# Reading a minibinder's interface with YbeY

The binder covers a varied surface on the endoribonuclease YbeY: a group of strands bearing acidic and hydrophobic side chains, a long loop with a similar mixture, and one face of a helix. The binder itself is a helical miniprotein of 84 residues.

Target sequence: MIDVEVDNRSGVAVDAAAAVALARRVLAEEGIEQAELGIAFVGPDEIRALKAEHLGVDEATDVLSFPIDGRDELPEGVPRALGDVVVCPQVVGDEWRWPLVHGLLHLLGYGHGREMESRERALLGMTA

Starting binder: SDKEEVLRALGDRSTFKLRKLIVEFFAIVNSRRALEGQSIEVLEVVHRRGENIIETLREVGVPSHLVEEANRRLAAVIERRKRQ

Modelled complex:
């Protein structure tokens, strides 16, 4: 069972059901059958504040990921906690799907590079 | 409490799952019954989650020392139980 919680404190409307559906689809395509995760939509001031202590690395300013369990082996009965993805919809508008997929792949242990880019293209090409 | 101090320092910067994990982490580490009653495998998960909480706190500029101290105590409990 995939448990996705969405918190929209960005001040603009976001289709939370679409975000949940995309997250469930990404996790299914990546072979994750049980997990819990959070998606937060936040404003530009909040995402900038979250990044303020770590701006020295070339990262997108519209998405942050906070991974926890990733794909670690877990004992029976322990729910997988993937962590949170934080997205700023004001920066991306209707194109929040790409940063969300990017953040979800980070929760699953992908680093920046060709493999992640390839997975992003495959997943986003299938969302239409 | 240490949990409350960490959550206060996080303020509005916290994410939904991070706050839940901090609450759960301290609930285990501060409970003698949990430390003695949970399997070593479960305690090892709690310890890895503690390490990820520490990393996240550092990334968002929040003091991590209380989680670090608790996670060291947890590590010591795990090592002691492995030798028993």
């Amino acid at each position: 069972m995939i448990d996705v919680e969405v918190d929209n404190r960005s001040g603009v409307a976001v289709d939370a059901a679409a975000a949940v559906a995309l997250a469930r689809r990404v996790l299914a395509e990546e072979g994750i059958e049980q997990a819990e995760l959070g998606i937060a939509f936040v404003g530009p001031d909040e995402i900038r504040a979250l990044k303020a202590e770590h701006l020295g690395v070339d990262e997108a300013t519209d998405v942050l990921s906070f991974p926890i369990d990733g794909r670690d082996e877990l004992p029976e009965g322990v729910p997988r906690a993937l962590g949170d993805v934080v997205v700023c919809p004001q920066v991306v508008g209707d194109e929040w799907r790409w940063p969300l997929v990017h953040g979800l792949l980070h929760l699953l242990g992908y680093g920046h590079g060709r493999e992640m880019e390839s997975r992003e293209r495959a997943l986003l090409g299938m969302t239409a | 409490s240490d949990k409350e101090e960490v959550l206060r320092a996080l303020g509005d910067r916290s994410t939904f799952k991070l706050r839940k994990l901090i609450v759960e982490f301290f609930a285990i580490v501060n409970s003698r019954r949990a430390l003695e009653g949970q399997s070593i495998e479960v305690l090892e998960v709690v310890h890895r989650r503690g390490e990820n909480i520490i990393e996240t706190l550092r990334e968002v500029g929040v003091p991590s020392h209380l989680v670090e101290e608790a996670n060291r105590r947890l590590a010591a409990v795990i090592e002691r139980r492995k030798r028993q």

The structures and the effect of each substitution are computational predictions, with nothing measured. Every substitution is in the binder, and each mutant is compared with the baseline, meaning the best design up to that point.

## Helices 3 and 4 and the target's long loop

Would R49K strengthen the binder's grip on the target? No, the predicted grip is far weaker. In binder helix 4, R49 rests against target I68, forms a salt bridge with D69 and hydrogen-bonds to the backbone of P79. The lysine mutant cannot be placed reliably on the target. Since lysine keeps the charge, arginine's reach and branched hydrogen-bonding tip probably matter.

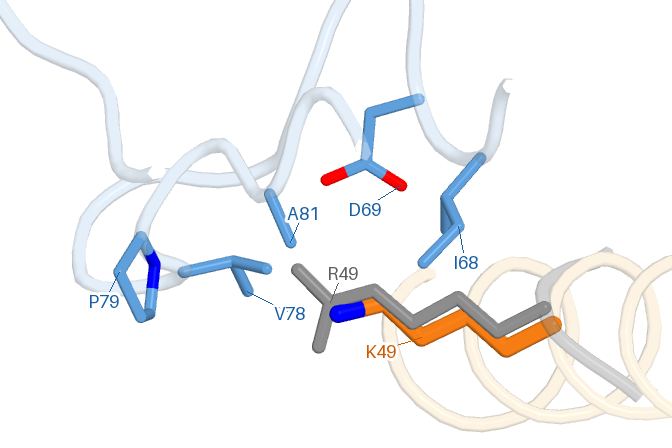
R49K is shown with the old side chain in gray, the new one in orange, and target I68, D69, V78, P79 and A81 in blue. These views use one predicted model apiece and draw its polar contacts as dashes; a bond that most other predictions lack is treated as absent in the text.

Can G37A be regarded as beneficial? No, it is predicted to be inconsequential. Neither residue at this helix 3 position keeps in contact with the target. Elsewhere, binder K17 gains a salt bridge to target D3 but loses its contact with G38 and its backbone hydrogen bond to D84. The baseline keeps glycine.

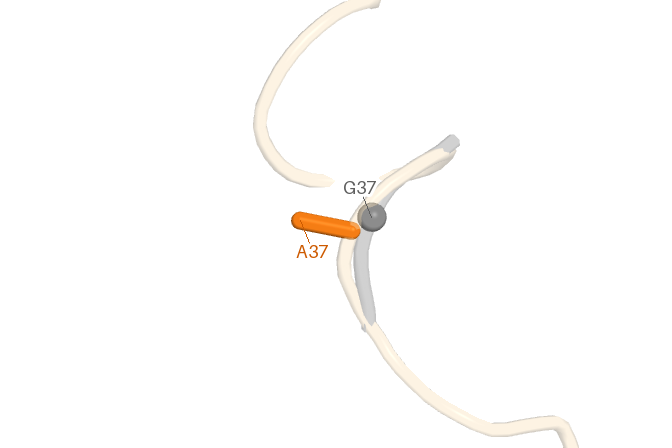
G37A is shown with no target residue near enough to draw.

Does V45S make a better, worse or equivalent binder? A far worse one, as modelled. V45, in helix 4, sits against L74 and P75 of the target's long loop, and with serine no dependable bound arrangement emerges. A small polar side chain is probably poor cover for this hydrophobic patch.

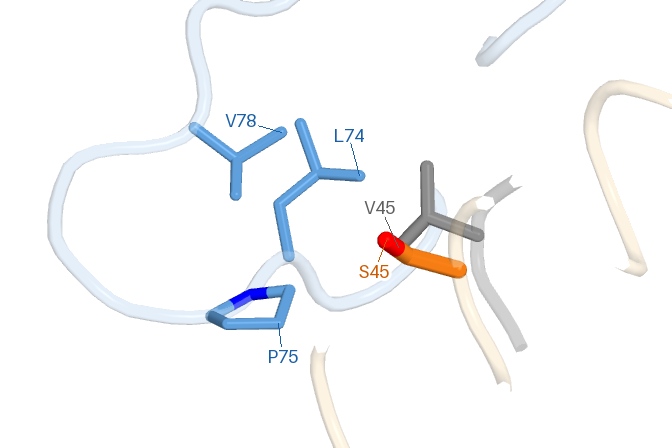
V45S appears beside target L74, P75 and V78.

Will the target be bound less tightly after V45I? Yes, the prediction is weaker binding. Isoleucine still meets target L74 and P75, and binder R48 even gains packing against target D72, so the contacts do not explain the decline. Together with serine, this result suggests that both valine's size and its nonpolar character suit the site.

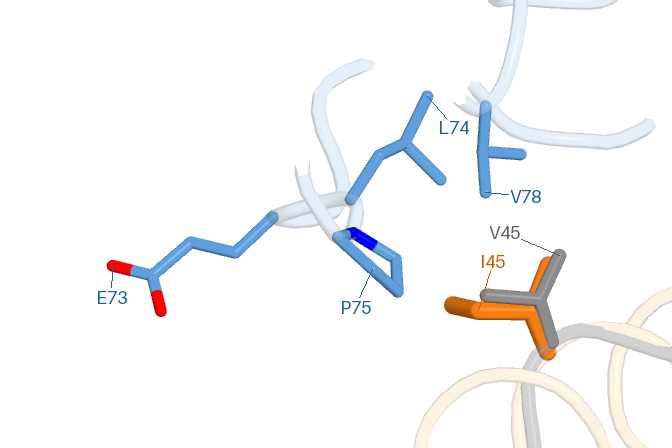
V45I is drawn with target E73, L74, P75 and V78.

## Around the target's helix

Consider R58E. Does it raise, lower or preserve binding? It preserves predicted binding. The backbone hydrogen bond from this helix 4 position to target H54 disappears, while neighboring binder E59 gains a backbone-to-backbone bond with that histidine. Tolerance of a charge reversal suggests that the side chain contributes little. Arginine stays.

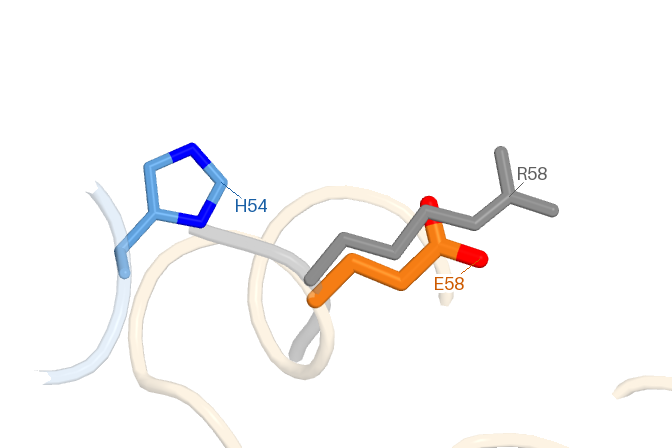
R58E is shown near target H54.

Would R13V be a step backward? No, in the prediction it is more like standing still. In the loop before binder helix 2, R13 only grazes target L50, whereas valine settles against it. Binder S14 gains a hydrogen bond to target R9, and binder K17 loses touch with target G38. With no net benefit, valine is not kept.

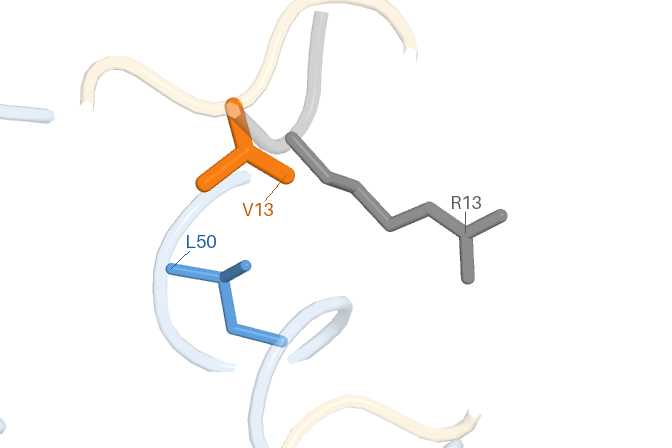
R13V appears next to target L50.

## Acidic sites on the target's loop and strands

Would R48G strengthen the grip? No, it is expected to weaken it. From helix 4, R48 makes a salt bridge with target D72 and a hydrogen bond to the backbone of E73. Glycine loses both, and binder K17 also parts from target G38. The missing polar contacts are a likely cause, perhaps compounded by glycine's tendency to destabilize helices.

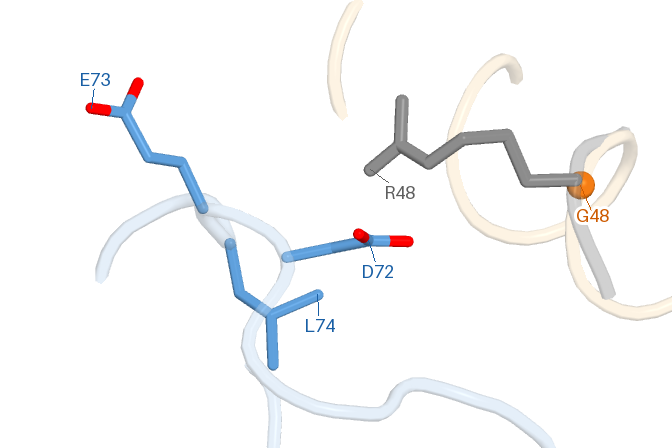
R48G is drawn with target D72, E73 and L74.

Is K17Y beneficial for engaging the target? No, computed binding is about the same. K17, in helix 2, forms a salt bridge with target E36, touches L37, G38 and D84, and makes a backbone hydrogen bond to D84. Tyrosine instead lies against target E5, E36, L37 and G38. Its ring may repay the lost polar bonds through packing, but the baseline is unchanged.

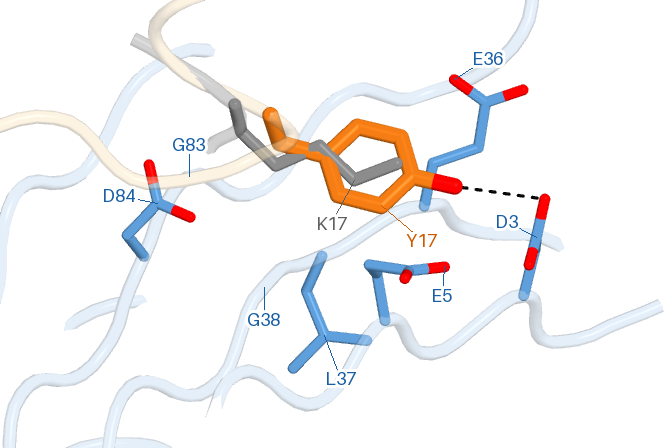
K17Y is shown among target D3, E5, E36, L37, G38, G83 and D84.

Evaluate R49E: better binder, worse binder or equivalent? Far worse, by prediction. Arginine's links to target I68, D69 and P79 give way to a complex too uncertain to interpret. Glutamate would bring a negative charge close to target D69, plausibly turning attraction into repulsion.

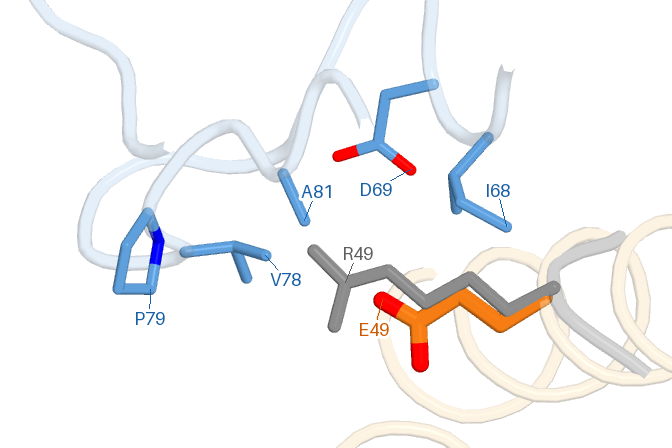
The R49E mutant is laid onto the baseline's pose beside target I68, D69, V78, P79 and A81.

Will the target be held less tightly after R49I? Yes, much less tightly in the prediction, and no reliable placement is found. Isoleucine might cover target I68, but its side chain cannot bond to D69 or the P79 backbone. With lysine and glutamate also faring badly, the site seems to need arginine's combination of charge and shape.

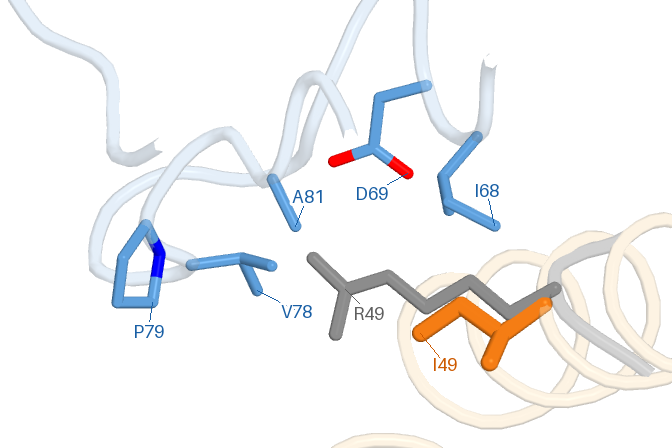
The R49I mutant is overlaid on the baseline's pose with target I68, D69, V78, P79 and A81.

## Helices 2 and 4 against the target's helix and strands

Does E59Q raise, lower or preserve binding? It raises predicted binding, and this mutant becomes the baseline. In helix 4, E59 leans on target H54 and makes a backbone hydrogen bond to it. Glutamine retains packing and backbone bonding and adds a further hydrogen bond to H54. Its neutral amide can both donate and accept, which may suit histidine better. Meanwhile, binder K17 gains a salt bridge to target D3 and loses its G38 contact and backbone bond to D84.

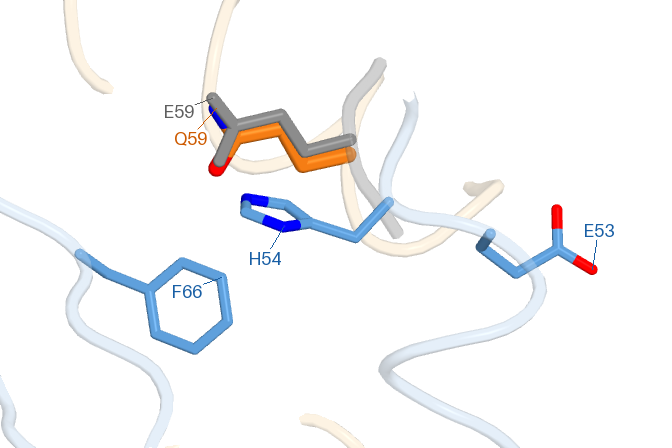
E59Q is shown with target E53, H54 and F66.

Would K17L be a step backward? No, it is a predicted step forward, and it joins E59Q in the baseline. Lysine here makes salt bridges with target D3 and E36 and touches E5, E36, L37 and D84. Leucine gives up the salt bridges, nestles against target E36, A81 and G83, and restores the backbone hydrogen bond to D84. Since tyrosine brings no gain on the earlier baseline, the benefit may lie in leucine's compact nonpolar fit.

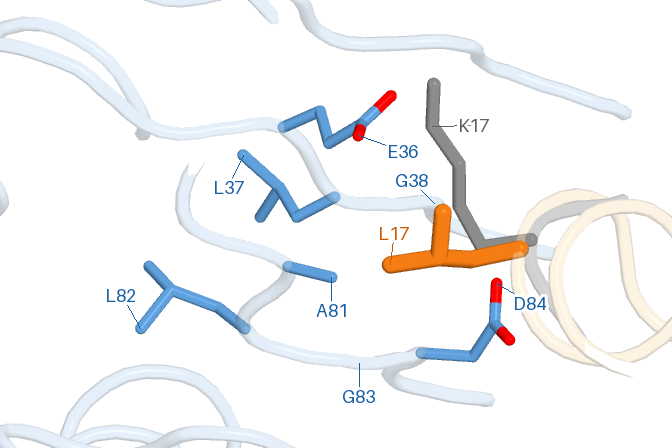
K17L appears among target E36, L37, G38, A81, L82, G83 and D84.

Would L21F tighten the binder's hold? No, it greatly weakens the modelled hold. Both side chains reach from helix 2 to target I68 and A81, but binder L17 shifts its packing from target A81 to L37 and D84. The larger ring may crowd this region, although such modest contact changes do not fully explain the loss.

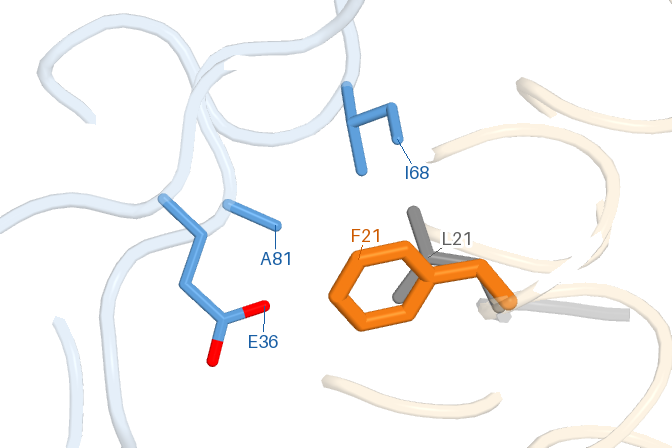
L21F is drawn beside target E36, I68 and A81.

Can V60N be counted as beneficial? No, it is predicted to be detrimental. V60, in helix 4, spans target L50 and F66, while asparagine keeps only F66. The binder's loop also rearranges: R13 leaves target L50, and T15 loses its hydrogen bond to target D84. Binder S14 trades its backbone bond to target R9 for other hydrogen bonds to R9 and E46, plus packing against V86. A polar amide probably suits the greasy L50 and F66 surface less well than valine.

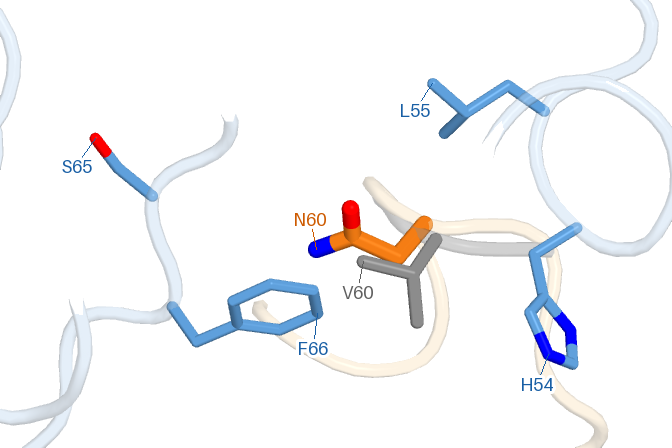
V60N is shown with the old binder laid onto the new pose, near target H54, L55, S65 and F66.

## The binder's loop and the start of helix 2

Is the S14P mutant better, worse or equivalent? It is a better binder by prediction and becomes the baseline, retaining K17L and E59Q. Serine offers a backbone hydrogen bond to target R9, whereas proline fits against V42, E46, L50 and V86. Binder T15 gains contact with target F66 and loses its hydrogen bond to D84, while binder F16 gains a backbone bond to that aspartate. Proline probably fills a largely hydrophobic hollow and may also stiffen the loop.

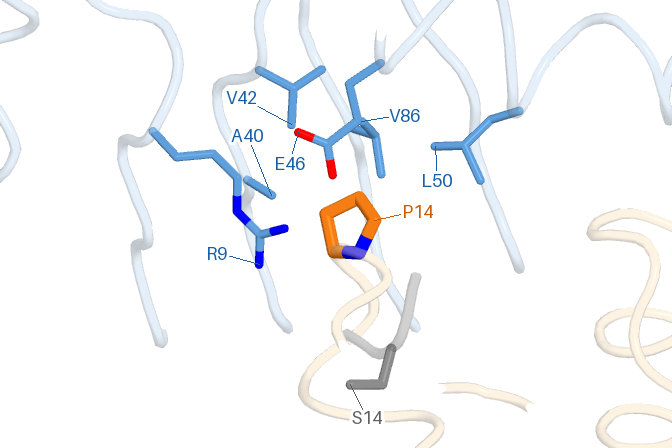
S14P is shown with the old binder laid onto the new pose, among target R9, A40, V42, E46, L50 and V86.

Will the target be bound less tightly after T15L? No, about equally tightly as computed. Threonine and leucine at this loop position both rest on target F66 and D84. The extra hydrophobic bulk finds no new partner, and threonine stays.

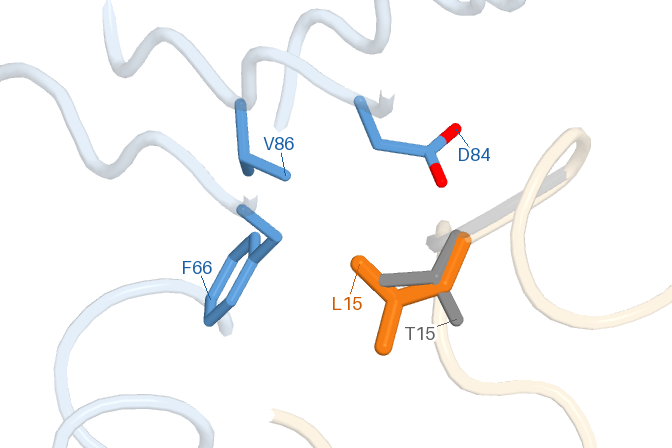
T15L appears with target F66, D84 and V86.

Consider F16I. Does binding rise, fall or hold? It is predicted to hold. Isoleucine keeps this helix 2 position's contact with target E5 and backbone bond to D84, and also touches D7 and A40. Binder Q59 gains a backbone-to-backbone bond with target H54, while binder R13 leaves target L50. The added contacts bring no clear advantage, so phenylalanine remains.

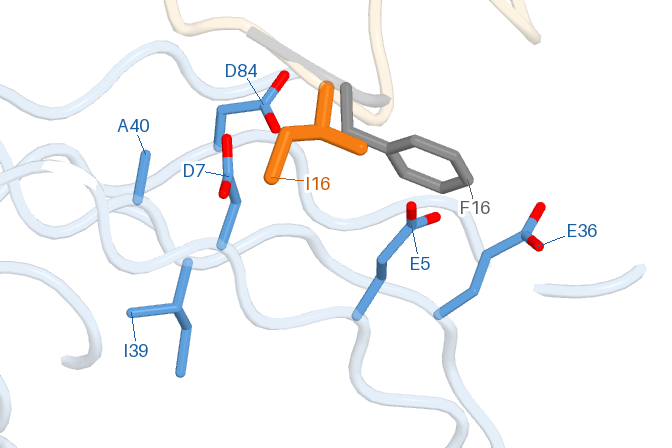
F16I is drawn with target E5, D7, E36, I39, A40 and D84.

Would T15R set the binder back? Yes, predicted binding worsens. Like threonine, arginine touches target F66 and D84, but it forms no salt bridge with the aspartate, and binder V60 loses contact with target L50. Given that leucine is tolerated, arginine's length or charge may disturb the nearby packing.

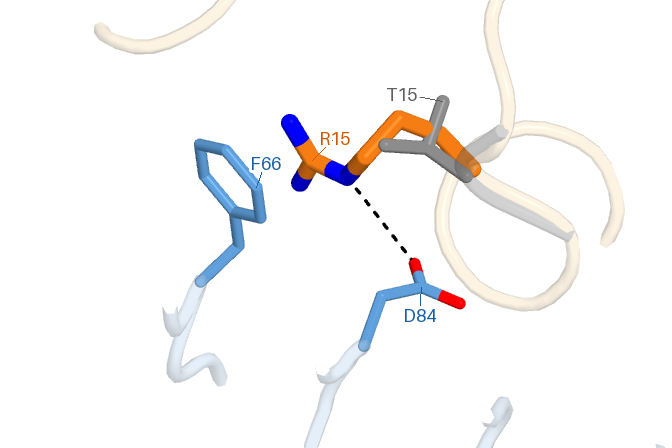
T15R is shown beside target F66 and D84.

## Helix 4 at the rim of the interface

Would R58K strengthen the grip? No, modelled binding stays roughly where it is, and lysine is not adopted. On this baseline neither residue makes a lasting target contact, in keeping with the tolerance of glutamate here.

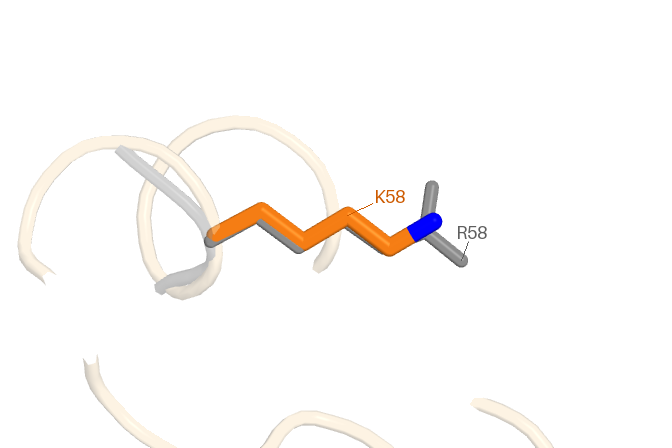
R58K is shown with no target residue within drawing distance.

## The whole interface

The best design overall carries S14P, K17L and E59Q. It is predicted to bind far better than the starting design, with a confidently modelled interface.

Final binder: SDKEEVLRALGDRPTFLLRKLIVEFFAIVNSRRALEGQSIEVLEVVHRRGENIIETLRQVGVPSHLVEEANRRLAAVIERRKRQ

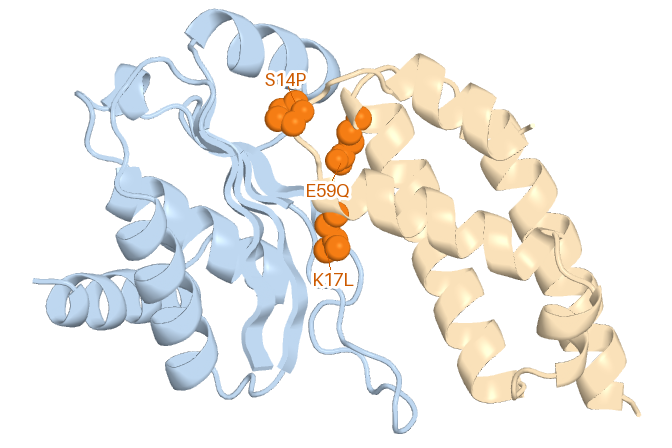
The final complex shows the target in pale blue and the binder in pale orange, with side chains that differ from the start as orange spheres.

Along the target's long loop, the predictions favor arginine at binder positions 48 and 49, paired with target D72 and D69, and valine at 45 against target L74 and P75. Over the strands and adjoining surfaces, they favor compact nonpolar binder residues: proline at 14, leucine at 17 and 21, and valine at 60. Backbone hydrogen bonds from binder residues 16 to 18 hold target D84, and glutamine at binder 59 suits target H54.

Binder positions 13, 16, 37 and 58 tolerate the alternatives tried, and 15 accepts threonine or leucine. The predictions argue against replacing binder R49, even with lysine, removing the side chain at 48, placing polar residues at 45 or 60, adding bulk at 21 or 45, and putting arginine at 15.